Biochemist: The binder covers a patch made of two target helices, the end of a strand, a nearby loop and the chain's last residues. It mixes acidic, basic and greasy side chains. The target is spermidine N(1)-acetyltransferase from Bacteroidota, an enzyme that transfers an acetyl group from acetyl-CoA to spermidine.
Target sequence: MAKINSQLSNDNILLRKPEPEDLDFLYSLENDTNIWWVSDTRSPFSRWQIKQHIENSVYDIYTNKELRLIITDKHNGKALGVIDLFQYEPAHQRAGVGIVILQEYRNQKIAEQSLEIIIEYCFNIINLNQIWCCIDAKNLISIKLFKKFGFVKTGELKEWKKIGENKFEDVYLYQLKAMH
Starting binder sequence: SDDAALDQLADSDLSFEERVRILEDAIRRLAREGKLSADEAADLRRRLASYARRFADANDSDDDDDSEDAEDAAYAGLVKMWLYLKKARRRPV

Folding the sequences together gives this model.
């Protein structure tokens, strides 16, 4: 099938590795408070740190234990968001997944298409046993989206995120497991 | 082979019942093409019927956390089957 040979794309979007030209896009995305669930502190990233991360993306997921992909509009080449695999553990055949869409591109089915592509890659190409994500309990839009892709709530992290003075938010753990 | 219907399953606008119908059709087609054995196709049809029953039973149950969990499990079953069938589609005859 033609789409199998372009495993990280469909007719409308391409998931691609970061390039040096993505520096300004990634820097502006950092201003979104929900950008990096993966590994980093809550401090803003400098342009130097983002540049280092882009340079490291030449390595594969087995080396980095993560895979960052720019969600790109195939028609005009614009960067629309980021979808990441992180905490990749090949010995346990699992990875975390996270997605951020730029605010101006939300509600245009970009997240749905990106999840479809990455889910097929995870289970049918690199043969994971599962992928997981952490979703803020109040993020009903993301919860609804991930449930439609077969993710099931399997845990709660009570008061996991501080969101204000004496205000904390629960985080839910969702998992999608392969069929055996 | 008809790839278009199976490729549409990730579209979030499809109802649960529409997803079941597409998966049923895919199982029959792949079996006719020799990409699923008869035993494999029968097992997949039994699983799909089970997901549909769990979804229908959850919707008939009055609201509570158990009903939502059952719906979620049924959707997870459909996605697992979707991934399985997309992989089977690539098998040689």
How does the starting design sit on that patch?

Structural biologist: Mostly through its fourth helix, helped by a loop near its start. In the helix, the binder's Leu83 meets the target's Ile119 and Phe123, Val79 meets Phe149, Gly150 and Leu176, and Lys86 pairs with Glu120. In the loop, Asp11 and Asp13 pair with the target's Lys109. The structures and the binding effects discussed here are all computed estimates, and no experiment has tested them.

Biochemist: Start with leucine 83 to alanine, in the fourth helix. What happens?

Structural biologist: Predicted binding is far weaker, so the running best keeps Leu83. That leucine touches the target's Ile119 and Phe123, and its backbone hydrogen-bonds to Asn124. With alanine, the model no longer places the binder with confidence, so there are no new contacts to read. A likely reason is that alanine is too small to fill the space beside two greasy residues.

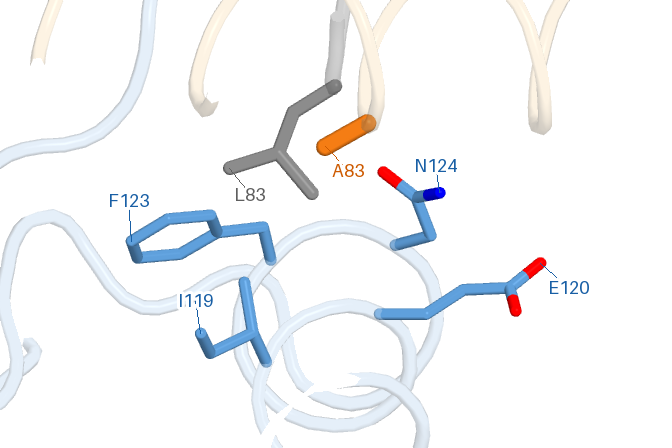
Close-up of leucine 83 to alanine, with the old side chain in gray, the new one in orange and the target's Ile119, Glu120, Phe123 and Asn124 in blue. In every panel, a dashed line is a polar contact in that particular model; the text goes by what most predictions agree on, which may be fewer bonds.

Biochemist: Next is alanine 73 to arginine, earlier in the same helix.

Structural biologist: Predicted binding is about the same, and the running best is unchanged. Ala73 has no steady contact with the target. Arginine only grazes the target's Val152, while the binder's Val79 loses its contact with Leu176. Arginine's charge probably earns little here because it finds no acidic partner.

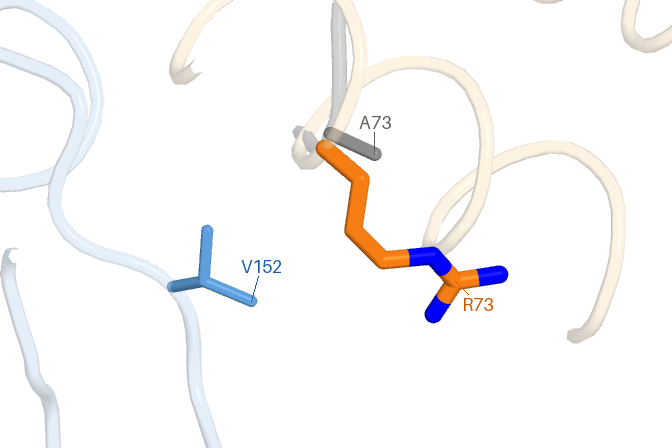
Close-up of alanine 73 to arginine, with the target's Val152 drawn.

Biochemist: And aspartate 7 to alanine, in the binder's first helix?

Structural biologist: This variant is predicted to bind about as well as the running best, which keeps Asp7. The aspartate sits at the edge of the interface, in slight contact with the target's Glu116, and alanine touches the same residue just as lightly. The position seems too peripheral to matter much.

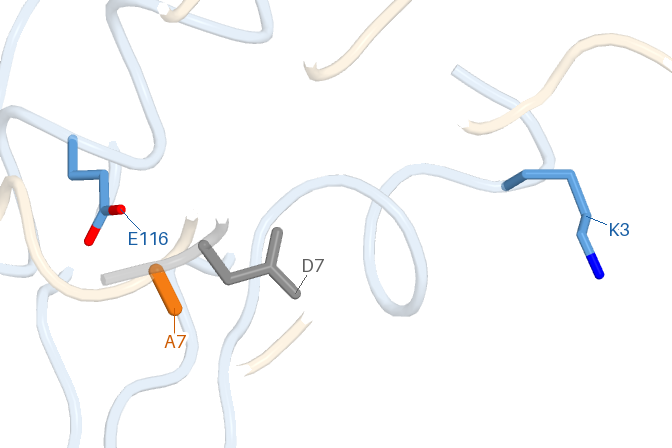
Close-up of aspartate 7 to alanine, with the target's Lys3 and Glu116 drawn.

Biochemist: Back in the fourth helix, what does alanine 76 to serine do?

Structural biologist: It brings a predicted gain in binding, and serine 76 joins the running best. Ala76 already rests against the target's Gly150. Serine keeps that contact, and its side chain adds a hydrogen bond to the glycine's backbone. Elsewhere, the binder's Ser12 gains a contact with Lys148, while Val79 loses Leu176. The plausible reason is that serine adds a polar group with very little bulk.

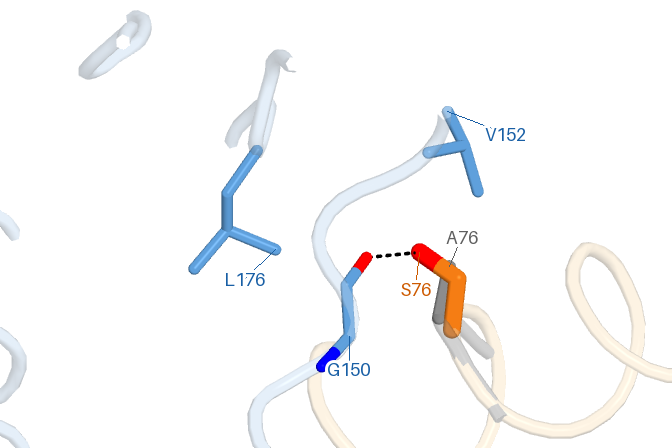
Close-up of alanine 76 to serine, with the target's Gly150, Val152 and Leu176 drawn.

Biochemist: One turn further along is valine 79 to leucine.

Structural biologist: Here the predicted loss is large, and Val79 stays. In the running best, that valine lies against the target's Phe149 and Gly150. With leucine, the model gives no trustworthy placement of the binder, so the contacts cannot show what fails. Both side chains are greasy, which makes leucine's extra size or different shape the likelier problem.

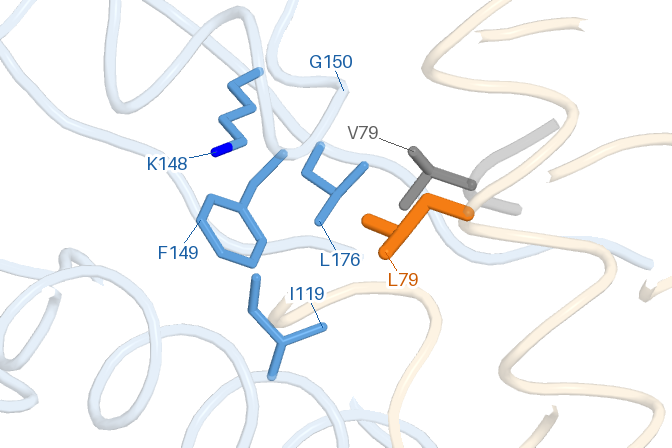
Close-up of valine 79 to leucine, with the target's Ile119, Lys148, Phe149, Gly150 and Leu176 drawn.

Biochemist: Position 76 comes up again, this time as serine 76 to leucine.

Structural biologist: The mutation is predicted to destabilize the complex severely, so the running best keeps Ser76. Leucine still touches the target's Gly150 but cannot make serine's hydrogen bond to it. Val79 also loses Gly150, and Tyr84 loses Met179. The loop picks up polar contacts, including one between Asp11 and Lys109, yet the prediction is still much worse. Leucine is probably too bulky, and it has no polar group to offer.

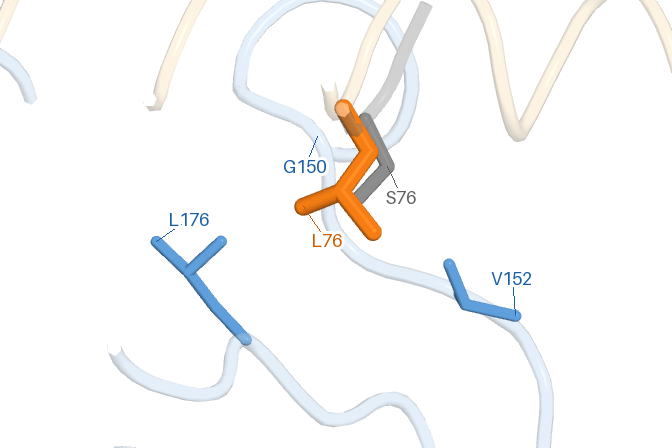
Close-up of serine 76 to leucine, with the target's Gly150, Val152 and Leu176 drawn.

Biochemist: Near the end of the fourth helix, consider arginine 90 to threonine.

Structural biologist: Predicted binding is weaker, and Arg90 is retained. The arginine's side chain hydrogen-bonds to the backbone of the target's Asn124, whereas threonine has no steady contact at all. Leu83 gains a contact with Glu120, and Ser12 loses Lys148. Threonine is much shorter, so it probably cannot reach the target from here.

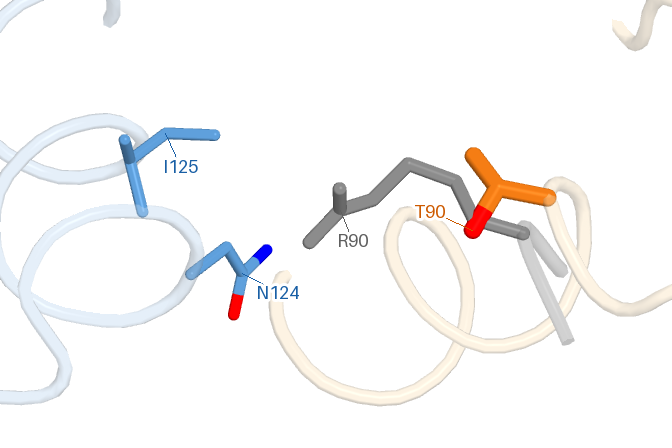
Close-up of arginine 90 to threonine, with the target's Asn124 and Ile125 drawn.

Biochemist: What about tyrosine 51 to glutamate, in the third helix?

Structural biologist: There is no real change in predicted binding, and the running best keeps Tyr51. The tyrosine only brushes the target's Met179, and glutamate gives up even that. Around it, Asp11 gains a salt bridge with Lys109 and Val79 regains Leu176, while Ser12 loses Lys148. With so little contact to begin with, there was probably little to lose.

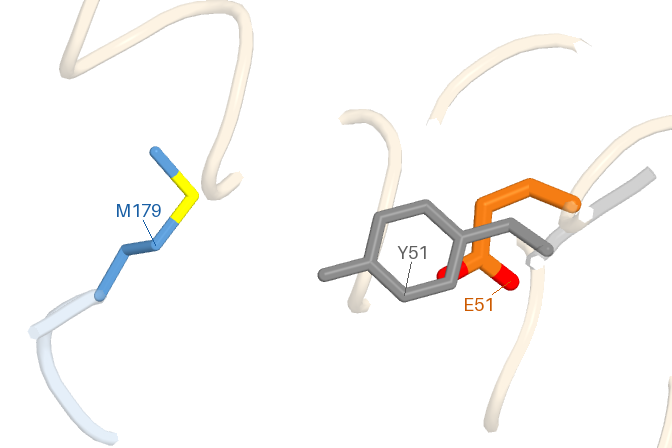
Close-up of tyrosine 51 to glutamate, with the target's Met179 drawn.

Biochemist: In the loop near the binder's start, take alanine 10 to phenylalanine.

Structural biologist: Predicted binding is stronger, and phenylalanine 10 is carried forward. Ala10 touches the target's Glu116 in the running best, and phenylalanine covers both Glu116 and Phe149. There are costs: Ser12 loses Lys148, and Asp11 ends up near Glu116, which carries the same charge. The gain plausibly comes from a large aromatic side chain meeting the target's own aromatic residue.

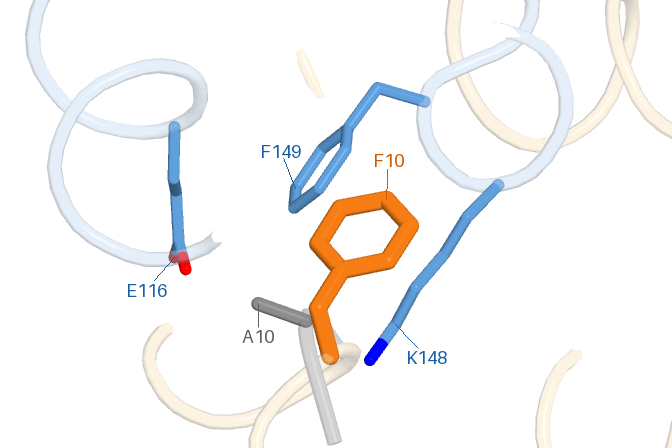
Close-up of alanine 10 to phenylalanine, with the target's Glu116, Lys148 and Phe149 drawn.

Biochemist: Now lysine 80 to glutamine, in the fourth helix, facing the end of the target chain.

Structural biologist: This variant is predicted to stabilize the complex, and it becomes the running best. Lys80 lies against the target's Met179. Glutamine keeps that contact and adds one with Lys177, while the neighboring Met81 also reaches Met179. One likely factor is that glutamine removes a positive charge that would sit close to the target's lysine.

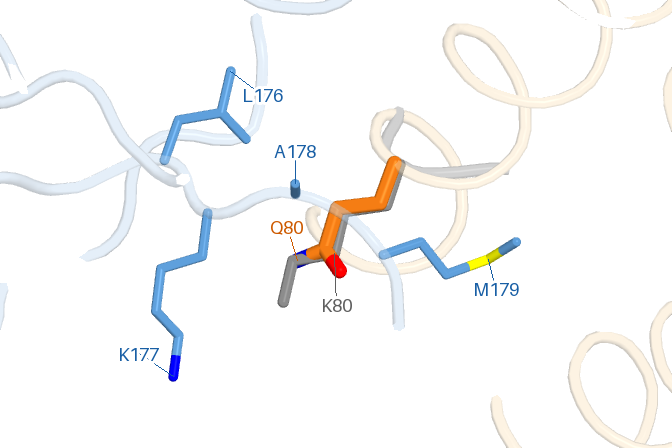
Close-up of lysine 80 to glutamine, with the target's Leu176, Lys177, Ala178 and Met179 drawn.

Biochemist: Then there is aspartate 72 to glutamate, which keeps the charge and lengthens the side chain.

Structural biologist: It carries a predicted loss, so Asp72 remains. Both acids form a salt bridge with the target's Lys147, and glutamate even touches that lysine more broadly. The one contact lost lies elsewhere: Phe10's backbone hydrogen bond to Lys148. That may contribute, but the contacts at position 72 itself do not explain the result.

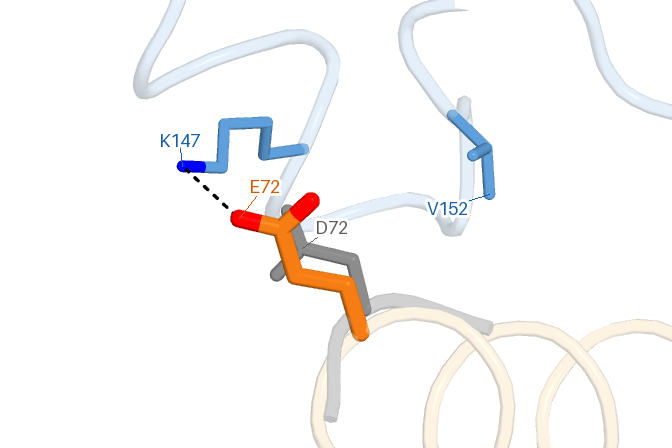
Close-up of aspartate 72 to glutamate, with the target's Lys147 and Val152 drawn.

Biochemist: In the third helix, how does arginine 47 to lysine compare?

Structural biologist: It comes out level with the running best, which keeps Arg47. The side chain of either residue hydrogen-bonds to the backbone of the target's His180, and lysine also touches Met179. Since both are long and positively charged, they can probably do much the same job.

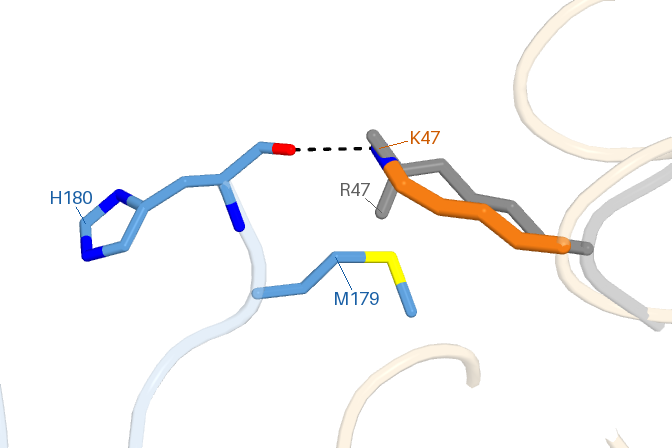
Close-up of arginine 47 to lysine, with the target's Met179 and His180 drawn.

Biochemist: Position 83 returns with leucine 83 to valine.

Structural biologist: Predicted binding hardly moves, and the running best keeps Leu83. Valine gives up the target's Ile119 but still touches Phe123, and the backbone hydrogen bond to Asn124 remains. Set beside the alanine variant, this suggests that the site needs a greasy side chain of some size, though not leucine specifically. The two mutations were made in different backgrounds, so the comparison is not exact.

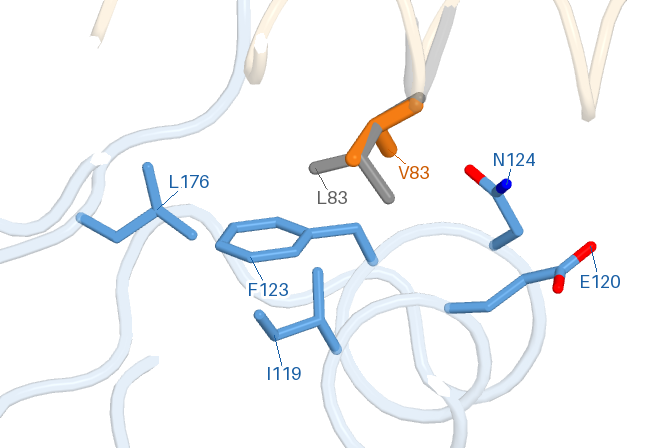
Close-up of leucine 83 to valine, with the target's Ile119, Glu120, Phe123, Asn124 and Leu176 drawn.

Biochemist: Consider glutamate 68 to aspartate, at the start of the interface's main helix.

Structural biologist: The prediction is essentially unchanged, and Glu68 stays. Glutamate forms a salt bridge with the target's Lys147, while the shorter aspartate has no steady contact. Asp72 also pairs with Lys147 in the running best, which may be why losing this second partner costs so little.

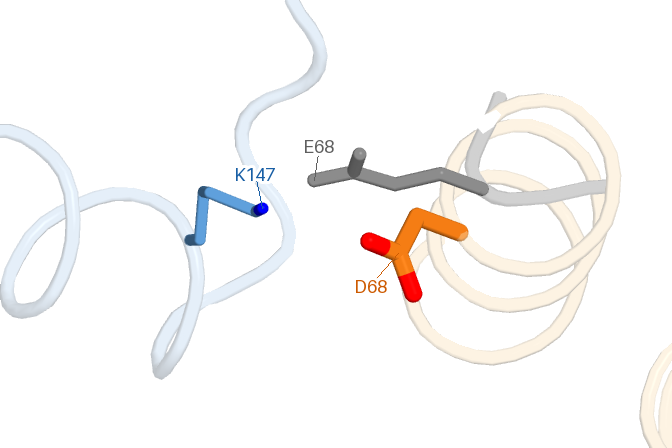
Close-up of glutamate 68 to aspartate, with the target's Lys147 drawn.

Biochemist: The loop again: phenylalanine 10 to lysine.

Structural biologist: Predicted binding drops sharply, and Phe10 is kept. Lysine does gain a salt bridge with the target's Glu116, but contact with Phe149 and the backbone hydrogen bond to Lys148 both disappear. Losses also spread along the fourth helix: Trp82 leaves Glu116, Lys86 no longer lies against Glu120, and Leu83 loses its backbone hydrogen bond to Asn124. The new charge pair apparently does not make up for the lost aromatic surface.

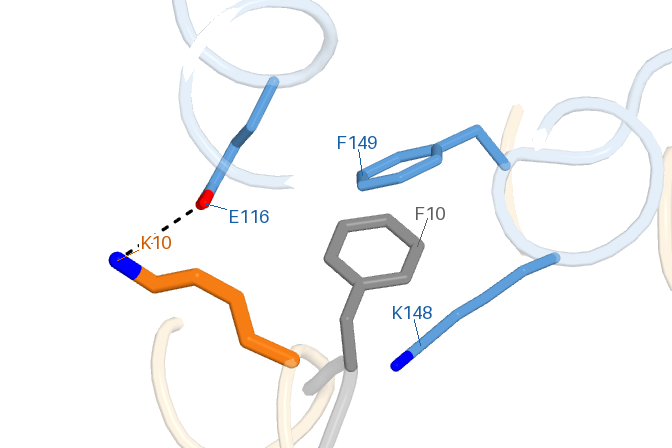
Close-up of phenylalanine 10 to lysine, with the target's Glu116, Lys148 and Phe149 drawn.

Biochemist: Two residues along the loop is serine 12 to aspartate.

Structural biologist: The result is a predicted gain, and aspartate 12 enters the running best. Ser12 has only a slight contact with the target's Lys148. Aspartate forms salt bridges with both Lys109 and Lys148, although it also sits near Glu112, which shares its negative charge. Attraction to two lysines probably outweighs that one repulsion.

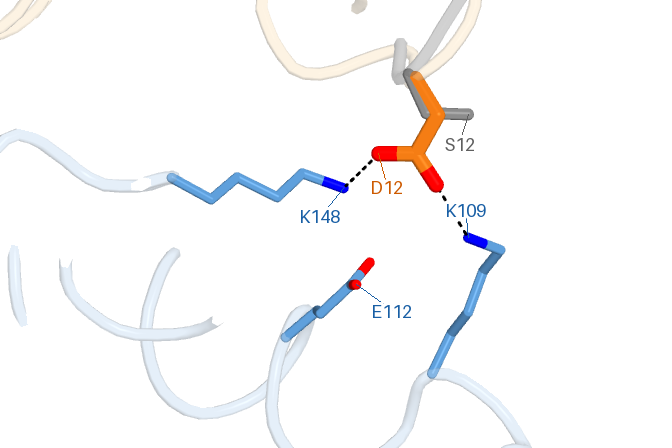
Close-up of serine 12 to aspartate, with the target's Lys109, Glu112 and Lys148 drawn.

Biochemist: Position 80 is revisited with glutamine 80 to isoleucine.

Structural biologist: Predicted binding is weaker, so Gln80 stays. Isoleucine actually touches more of the target: Leu176 and Ala178 as well as Lys177 and Met179. Arg47 and Leu83 also gain contacts, and only Met81's contact with Met179 is lost. The contact list therefore does not account for the loss. A greasy side chain may simply suit a spot beside a charged lysine less well than a polar one.

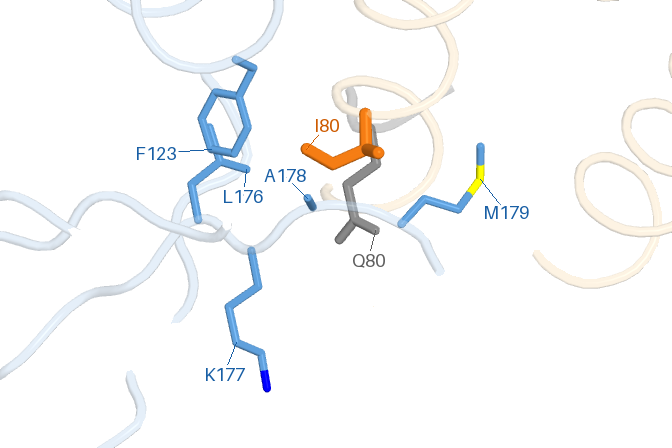
Close-up of glutamine 80 to isoleucine, with the target's Phe123, Leu176, Lys177, Ala178 and Met179 drawn.

Biochemist: And tyrosine 84 to valine, also facing the end of the target chain?

Structural biologist: Predicted binding is much the same, and the running best retains Tyr84. Both side chains touch the target's Met179, and with valine in place the binder's Arg47 and Tyr51 touch it too. Those neighbors may make up for the smaller side chain.

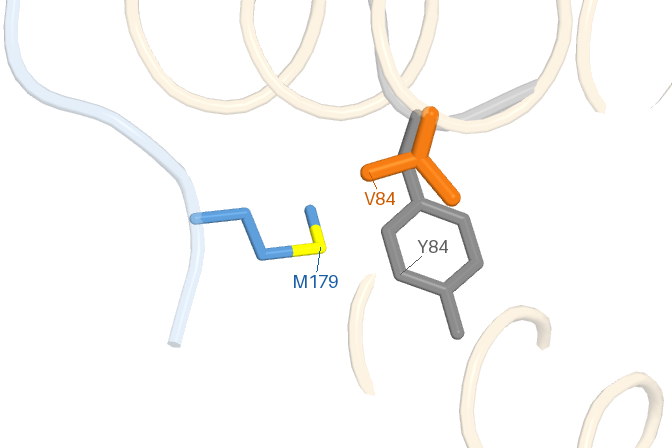
Close-up of tyrosine 84 to valine, with the target's Met179 drawn.

Biochemist: Which design stands at the end, and how does it compare with the start?

Structural biologist: The overall best carries four mutations: alanine 76 to serine, alanine 10 to phenylalanine, lysine 80 to glutamine and serine 12 to aspartate. Its predicted binding is far stronger than the starting design's, and the model is confident about the interface.
Final binder sequence: SDDAALDQLFDDDLSFEERVRILEDAIRRLAREGKLSADEAADLRRRLASYARRFADANDSDDDDDSEDAEDAAYSGLVQMWLYLKKARRRPV

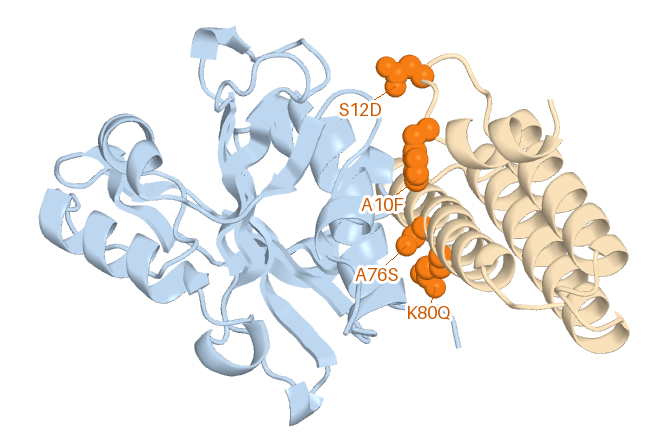
The whole final complex, with the target in pale blue, the binder in pale orange and the side chains that differ from the start as orange spheres.

Biochemist: What, then, does this target want from a binder?

Structural biologist: The predictions favor a fourth helix with a greasy core and a small polar residue next to it. At position 83, leucine or valine serves against the target's Phe123, while alanine is too little. Position 79 favors valine against Phe149 and Gly150, and leucine is heavily penalized. At position 76, beside Gly150, serine is favored over alanine, and leucine should be avoided.

The loop works differently. Position 10 favors a large aromatic residue over Phe149; alanine is weaker, and lysine is much worse despite its salt bridge with Glu116. Position 12 favors an acid that can pair with Lys109 and Lys148.

Near the end of the target chain, position 80 favors glutamine over both lysine and isoleucine. Positions 47, 51 and 84 are more forgiving, at least for the one substitution tried at each. Beside Lys147, aspartate is preferred at 72, while 68 accepts either acid. Arg90 is worth keeping, though with less certainty: replacing it was predicted to hurt, yet its hydrogen bond is absent from the final interface. Trp82, Lys86 and Lys87 also touch the target, but no mutation tested them.

The broader lesson is to match the chemistry of each spot rather than to count contacts. Isoleucine 80 touches more of the target, and lysine 10 gains a salt bridge, yet both are predicted to bind less well than the residues they replace.